Target, a tetratricopeptide repeat protein from Acinetobacter (possibly one domain of it): MFKIHNLFDKFHLLVSDDQLPIQSTEAMDEFLEAQHYQDLLQQHPEQTLEYNYQRNALWNYLSAASRGYPEAQYQLALCYLHGQLGLKQDITQAKKWLELAASHGHLSAQQVLDHQFQQSYFS

Starting binder, a nanobody: QVQLQESGGGLVQPGGSLRLSCAASGSISSINAMGWYRQAPGKQRELVAAIYNDGDTNYADSVKGRFTISRDNAKNTVYLQMNSLKPEDTAVYYCTALDLSRSRLYWGQGTQVTVSS

Predicted structure:
């Protein structure tokens, strides 16, 4: 699958952001790859391609989330929370990924924790 | 704990072939898939091939038609047959295992593949 964010690869080298290491740049590419497979699910709802796209999306989300990319952590958490992309619902895994995303400043992840889990993020 | 043991790397001439092996051991009952990543010096690590428990496979475009992933379920071992090797295939190849129930990717130590005249 092709990579579509060459400009962002160059951006991280120029900005020297302590929140975006080299592994985060790889994580951004993997996140976008996962999004691409989700887009393919919408374009090609055929059952034989659906299973392949779901699993490839999940692999890329998990790899990006494991590298610390907060948007991937959030999306992976939603997949576990709602049983998306063929996952079995798993509230424990969803909460763990939401907490990681929120710890990196992800606002939507914090909102889900506050509403779904009644979590005091600062306690 | 999941342990992944790679073997089969080495030096090969362009156009040649290599076969990589990766044996999985430990708490492997929840592994959903195994596969291979590679990383060349100064480049990003990329997924090369994956095989799921049901035998379905996925390949990077750069290796389609040249590489074949397969699995021996009895041995919990995956293989990567690499044919028609090119200098751009030179990289450290890492075995990986996907565990969705633990939300983890497990990694081997890597094996060097060098394609050079």
């Amino acid at each position: 699958m092709f990579k579509i964010h060459n400009l962002f690869d160059k951006f991280h080298l120029l900005v020297s952001d302590d929140q975006l290491p080299i592994q985060s740049t790889e994580a951004m590419d993997e996140f976008l790859e996962a999004q691409h497979y989700q887009d393919l699910l919408q374009q090609h709802p055929e059952q034989t391609l659906e299973y392949n796209y779901q699993r490839n999306a999940l692999w890329n989300y998990l790899s990006a989330a494991s590298r610390g990319y907060p948007e991937a952590q959030y999306q992976l958490a939603l997949c576990y929370l709602h049983g998306q992309l063929g996952l079995k619902q798993d509230i424990t895994q969803a909460k763990k990924w939401l907490e990681l995303a929120a710890s990196h400043g992800h606002l939507s992840a914090q909102q889900v924790l506050d509403h779904q889990f009644q979590q005091s993020y600062f306690s | 704990q999941v342990q992944l043991q790679e073997s089969g790397g080495g030096l090969v001439q362009p156009g040649g072939s290599l076969r990589l092996s990766c044996a999985a051991s430990g708490s492997i009952s929840s592994i959903n898939a195994m596969g291979w990543y590679r990383q060349a010096p100064g480049k990003q690590r990329e997924l090369v091939a994956a095989i799921y428990n049901d035998g379905d496979t996925n390949y990077a475009d750069s290796v389609k038609g040249r590489f074949t992933i397969s699995r021996d379920n009895a041995k919990n071992t995956v293989y990567l047959q690499m044919n028609s090797l090119k200098p751009e295939d030179t990289a450290v190849y890492y075995c990986t295992a996907l565990d969705l129930s633990r939300s983890r990717l497990y990694w081997g130590q890597g094996t060097q593949v060098t394609v050079s005249s």

The site was mostly helical. The target's Trp59 lay against the binder's framework and all three CDR loops. CDR2 faced the target's Arg55 and Asn56, while CDR3 reached its Leu58, Leu62, Tyr80, Leu87, Gln93 and Trp97. Numbering is sequential along each chain and follows no antibody scheme.

All structures and outcomes came from computational prediction, and none was measured in an assay. Each trial made swaps in the best binder so far, called the parent.

## Trial 1

Ser103 to Phe and Leu105 to Pro, both in CDR3, lowered predicted affinity sharply. Ser103 had hydrogen-bonded to the target's Tyr80 and Trp97, and Leu105 had packed on its Trp59, Leu62 and Ser63. The variant had no reliable pose. Phenylalanine lacks the hydroxyl and proline constrains the backbone, so either may have disrupted the loop.

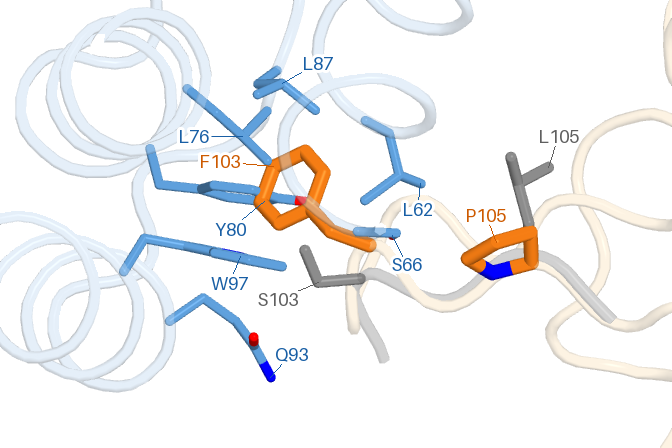
Ser103 to Phe and Leu105 to Pro, overlaid on the parent's pose near target Leu62, Tyr80 and Trp97, with old side chains gray, new ones orange and target residues blue. Throughout, dashed lines are the polar contacts of just the one model drawn; some don't hold up in repeat predictions, and the text doesn't count them.

## Trial 2

Computed binding went far down with Leu100 to Lys and Arg104 to Tyr in CDR3. Leu100 had rested on the target's Leu58 and Leu87, its backbone bonded to Tyr80, whereas Arg104 only grazed target Leu62. No convincing complex emerged, possibly because lysine brought charge to a nonpolar patch.

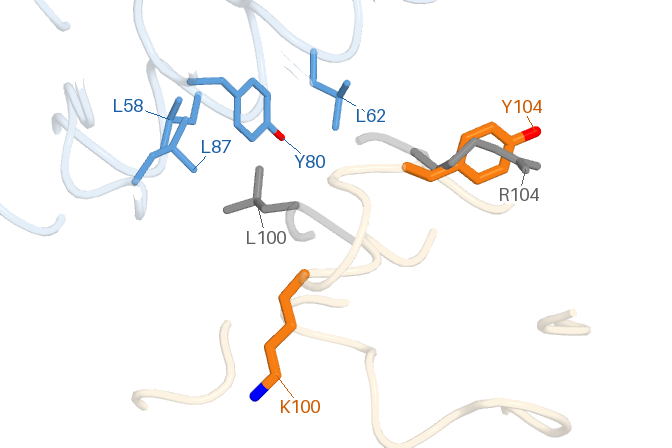
Leu100 to Lys and Arg104 to Tyr, overlaid on the parent's pose near target Leu58, Leu62 and Leu87.

## Trial 3

Asn58 to Ser in CDR2, together with Leu100 to Trp, caused a large fall in predicted affinity. The placement became uncertain. Serine may have been too short to keep the hydrogen bond to target Asn56, or tryptophan too bulky for the leucine's patch.

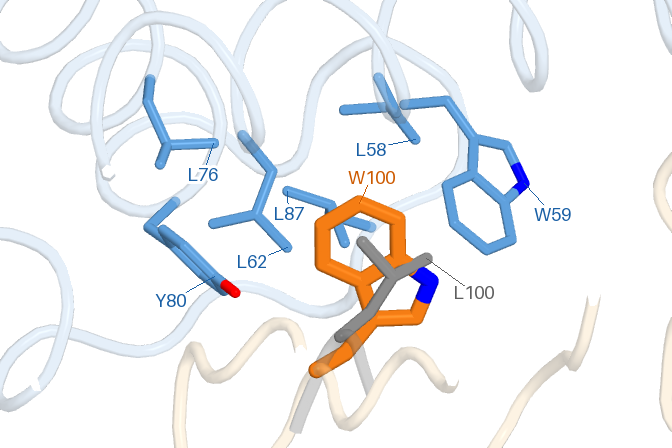
Leu100 to Trp, with target Leu58, Tyr80 and Leu87.

## Trial 4

With Asn58 to Asp and Ser103 to Gly, computed binding dropped steeply. The model could not settle on a pose. Aspartate removed a hydrogen-bond donor facing target Asn56, and glycine removed the hydroxyl near target Tyr80 and Trp97; their effects could not be separated.

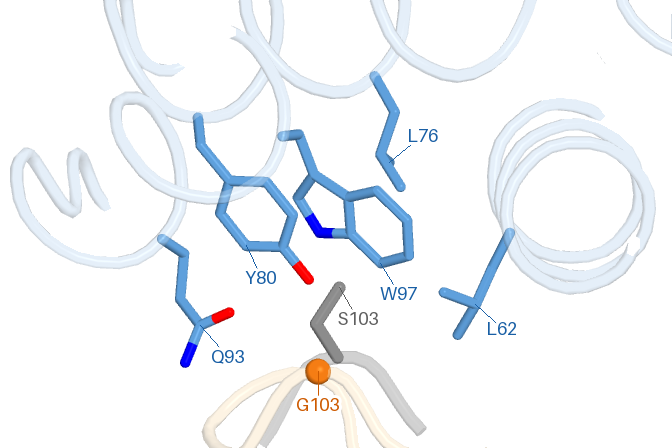
Ser103 to Gly, overlaid on the parent's pose near target Tyr80 and Trp97.

## Trial 5

Predicted affinity fell heavily after Ala33 to Asn in CDR1 and Arg104 to Phe. Ala33 had packed against target Trp59, where a larger polar group may have fitted poorly. Without a dependable pose, an effect of the phenylalanine could not be excluded.

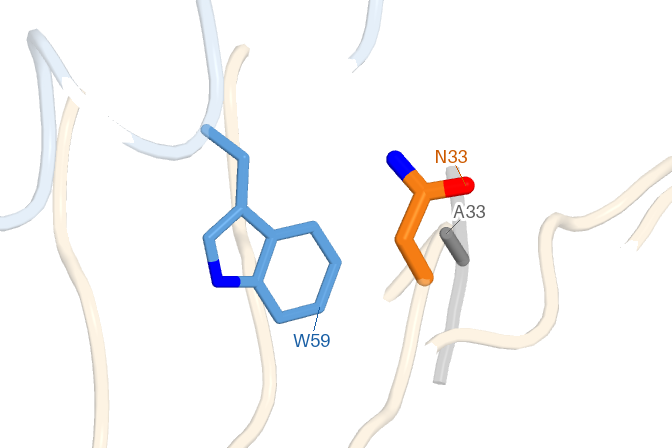
Ala33 to Asn, with target Trp59.

## Trial 6

Ala33 to Asp and Ser103 to Thr sent computed binding far down. The complex was again poorly defined. Aspartate would have put charge beside the target's Trp59 ring, while threonine kept the hydroxyl but added a methyl group that may have crowded target Tyr80 and Trp97.

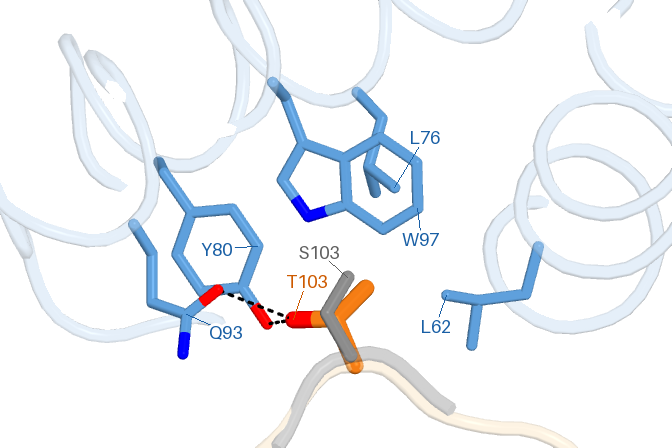
Ser103 to Thr, with target Tyr80, Gln93 and Trp97.

## Trial 7

Leu98 to Met and Ser101 to Gln, both in CDR3, raised predicted affinity, and the variant became the parent. Met98 packed on target Trp59 and Leu62 as leucine had, and Gln101 kept the backbone hydrogen bond to target Gln93. Flexible methionine may have fitted more closely, but these unchanged contacts did not explain the gain.

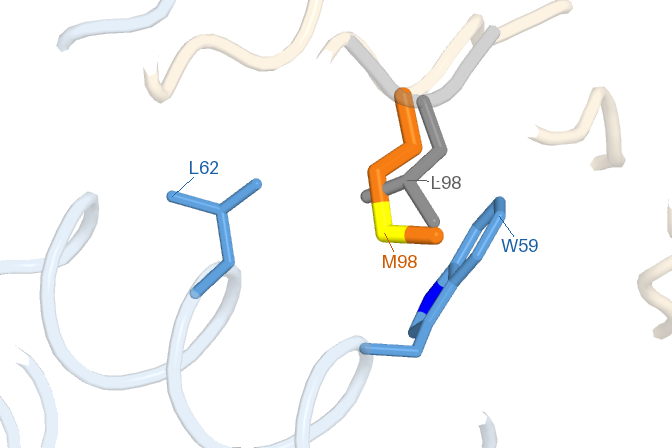
Leu98 to Met, with target Trp59 and Leu62.

## Trial 8

Computed binding went down markedly with Gln101 to Gly and Arg102 to Leu. Gly101 retained the backbone bond to target Gln93, and Leu102 made one to target Lys96, where arginine had only brushed Gln93. Despite small gains elsewhere, hydrogen bonds from binder Tyr37 to target Trp59 and from binder Tyr52 to target Asn56 disappeared. The CDR3 changes may thus have shifted the wider interface.

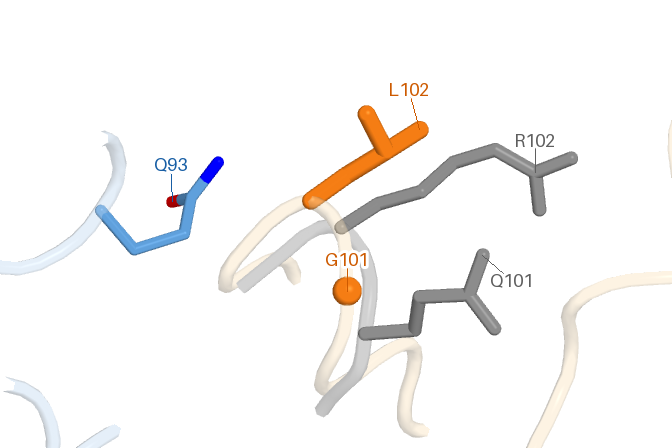
Gln101 to Gly and Arg102 to Leu, with target Gln93.

## Trial 9

Leu100 to Ala and Ser103 to Asp produced a steep fall in predicted affinity. No trustworthy pose remained. Alanine probably could not reach target Leu58 and Leu87, and aspartate would have set a charge against the rings of target Tyr80 and Trp97.

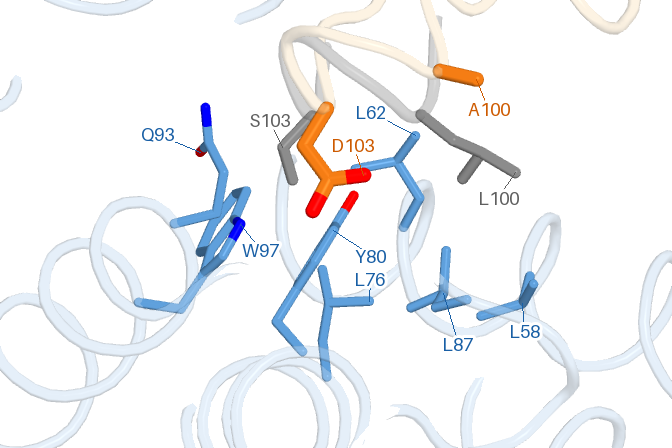
Leu100 to Ala and Ser103 to Asp, overlaid on the parent's pose near target Leu58, Tyr80, Leu87 and Trp97.

## Trial 10

After Asn58 to Thr and Met98 to Tyr, computed binding was much lower. Asn58 had packed on target Asn56, and Met98 on target Trp59 and Leu62. The model could not place the variant reliably; a rigid ring at 98 may have been too large, though branched threonine could also have interfered.

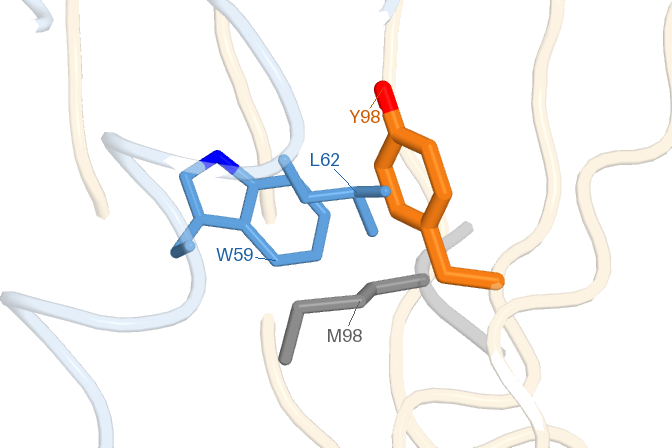
Met98 to Tyr, with target Trp59 and Leu62.

## Trial 11

Ser103 to Thr with Leu105 to Phe lowered predicted affinity greatly. The pose was uncertain. Both swaps added bulk at existing contacts, 103 against target Tyr80, Gln93 and Trp97 and 105 against target Leu62 and Ser63, suggesting little spare room at one or both.

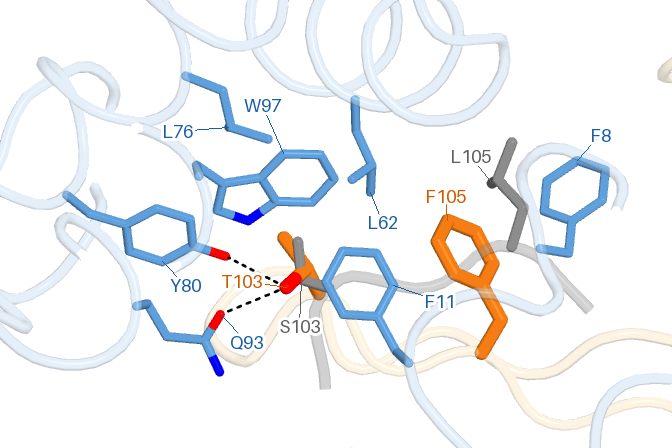
Ser103 to Thr and Leu105 to Phe, with target Leu62, Tyr80 and Trp97.

## Trial 12

A large drop in computed binding followed Gln101 to Arg and Leu105 to Met. The variant lacked a credible pose. Gln101 had bound target Gln93 through its backbone and methionine remained nonpolar, so the earlier contacts offered no clear explanation.

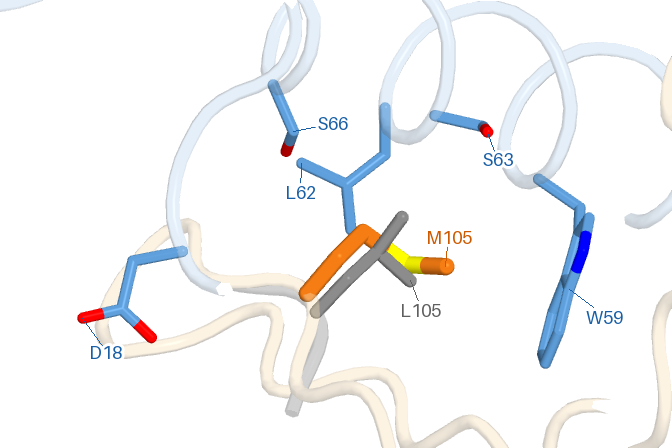
Leu105 to Met, with target Trp59, Leu62 and Ser63.

## Trial 13

Predicted affinity fell sharply with Tyr52 to Arg and Asp54 to Gln in CDR2. Tyr52 had packed on target Arg55 and Trp59 and hydrogen-bonded to Asn56 and the Arg55 backbone; Asp54 had formed a salt bridge with Arg55. No reliable complex was found. Losing the ring and an acid while adding positive charge probably suited this basic spot poorly.

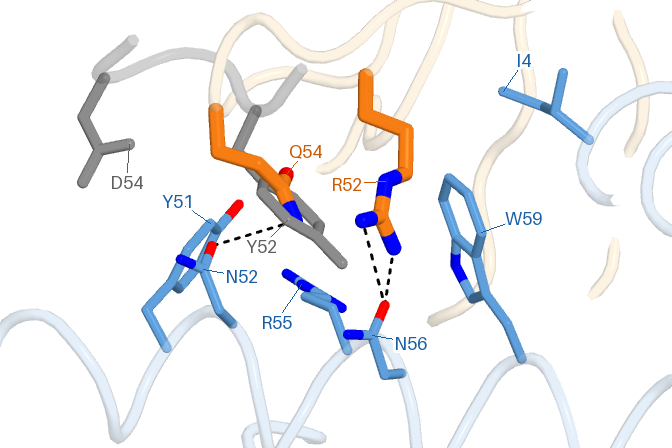
Tyr52 to Arg and Asp54 to Gln, with target Arg55, Asn56 and Trp59.

## Trial 14

Asn32 to Asp in CDR1 and Asp56 to Ser in CDR2 raised predicted affinity greatly, and both were carried forward. Position 32, previously without steady contact, now just reached target Arg55. Ser56 kept the hydrogen bond to target Asn52 and also packed against it. Binder positions 54 and 56 both lost their salt bridges to Arg55, but Asp54 gained packing on target Tyr51, Tyr52 on target Asn56, and the Thr57 backbone bonded to target Asn52. The smaller serine may have let CDR2 settle closer.

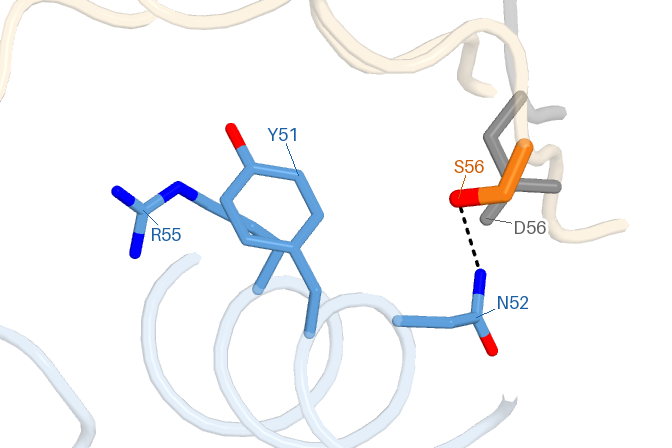
Asp56 to Ser, with target Tyr51, Asn52 and Arg55.

## Trial 15

Met98 to Leu and Ser103 to Gly brought computed binding down. Leu98 still packed on target Trp59 and Leu62, and binder Asn58 gained a hydrogen bond to target Asn56. Gly103, however, lost the bonds to target Tyr80 and Trp97 and made only glancing contacts. The missing hydroxyl was a plausible cause, although the leucine may have contributed.

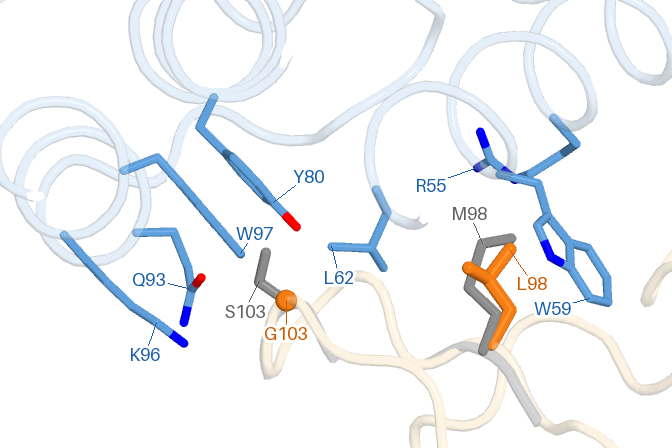
Ser103 to Gly and Met98 to Leu, with target Trp59, Leu62, Tyr80 and Trp97.

## Trial 16

With Ala33 to Glu and Leu105 to Phe, predicted affinity fell far below the parent's. The model gave no dependable placement. Both original residues had packed on target Trp59, which may not have accommodated a long acid or another ring.

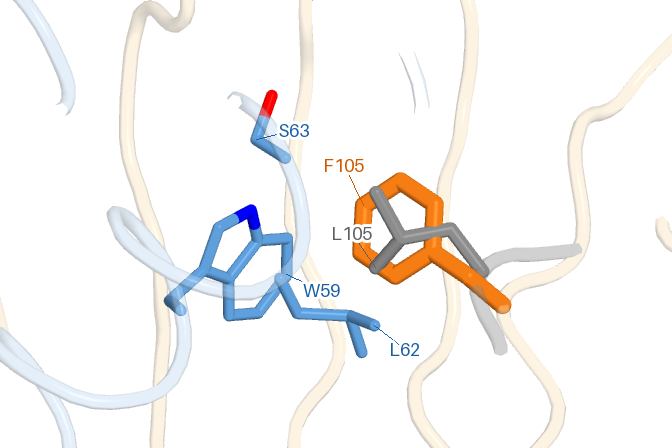
Leu105 to Phe, overlaid on the parent's pose near target Trp59, Leu62 and Ser63.

## Trial 17

Computed binding went up with Ala33 to Gly and Arg104 to Val, giving a new parent. Gly33 touched target Trp59 only lightly, and Val104 grazed target Leu62 as arginine had. Neither added a contact, so the cause was unclear. Extra room or backbone freedom at 33 would fit the losses in variants carrying Asn, Asp or Glu there. In this design, binder Asp32 formed a salt bridge with target Arg55.

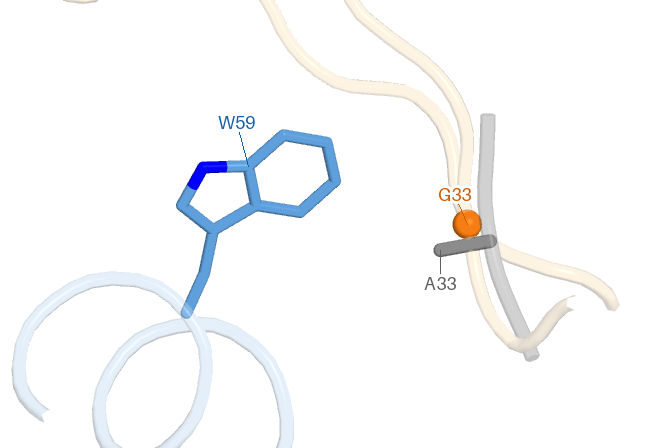
Ala33 to Gly, with target Trp59.

## Trial 18

Asp32 to Lys and Gly35 to Asn, both in CDR1, caused a large fall in predicted affinity. The pose became unreliable. Lysine replaced the salt-bridge partner of target Arg55 with a like charge, and asparagine may have crowded target Trp59, which Gly35 had just skimmed.

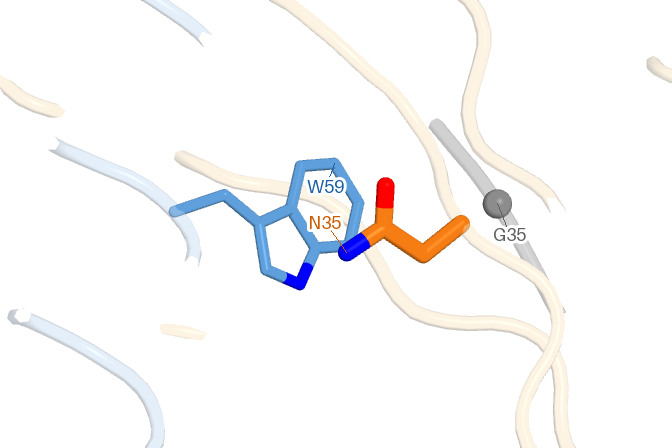
Gly35 to Asn, overlaid on the parent's pose near target Trp59.

## Trial 19

Asp32 to Asn and Met98 to Ile left computed binding about unchanged, and the parent was kept. Ile98 preserved the packing on target Trp59 and Leu62, while Asn32 lost the salt bridge and scarcely reached target Arg55. That bridge therefore seemed dispensable, unless isoleucine offset its loss.

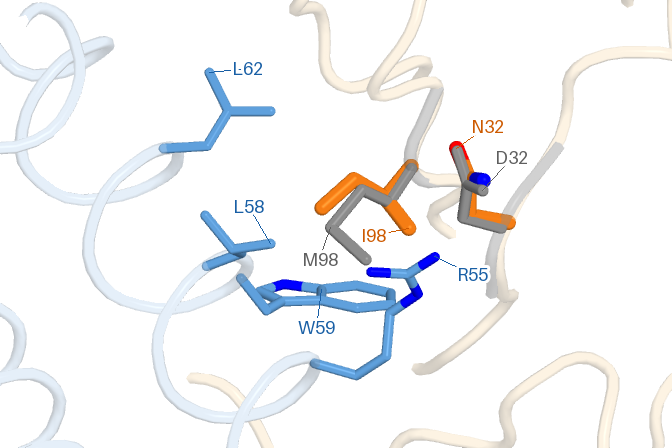
Met98 to Ile and Asp32 to Asn, with target Arg55, Trp59 and Leu62.

## Final design and target preferences

The best design came from trial 17: QVQLQESGGGLVQPGGSLRLSCAASGSISSIDGMGWYRQAPGKQRELVAAIYNDGSTNYADSVKGRFTISRDNAKNTVYLQMNSLKPEDTAVYYCTAMDLQRSVLYWGQGTQVTVSS

It carried Asn32 to Asp, Ala33 to Gly, Asp56 to Ser, Leu98 to Met, Ser101 to Gln and Arg104 to Val. Its interface was modelled with confidence, and its predicted affinity was far above that of the starting binder.

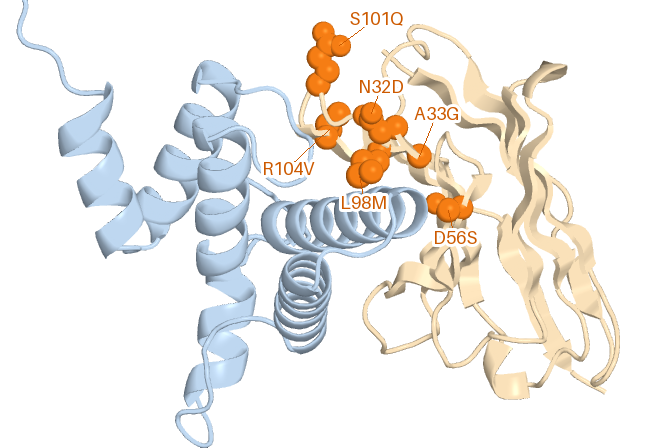
The final complex, with the target pale blue, the binder pale orange and side chains that differ from the start as orange spheres.

Because swaps came in pairs, preferences at single positions remained inferences. The predictions favored a close, largely nonpolar fit around target Trp59 and Leu62, supplied by binder Tyr37, Leu47, Ala50, Tyr52, Leu105 and an aliphatic residue such as Met or Ile at 98, with small residues at 33 and 35. In CDR3 they also favored Leu100 against target Leu58 and Leu87, Ser103 bonded to target Tyr80 and Trp97, and backbone bonds from 101 and 102 to target Gln93. Near target Asn52, Arg55 and Asn56, they favored the binder's Tyr52, Ser56 and Asn58, with Asp or Asn at 32; close packing and hydrogen bonds appeared to matter more than salt bridges.

The predictions argued against positive charge facing target Arg55, larger polar residues at binder 33 or 35, aromatic rings at 98, 100, 103 or 105, and any of the tested replacements for Leu100, Ser103 or Leu105.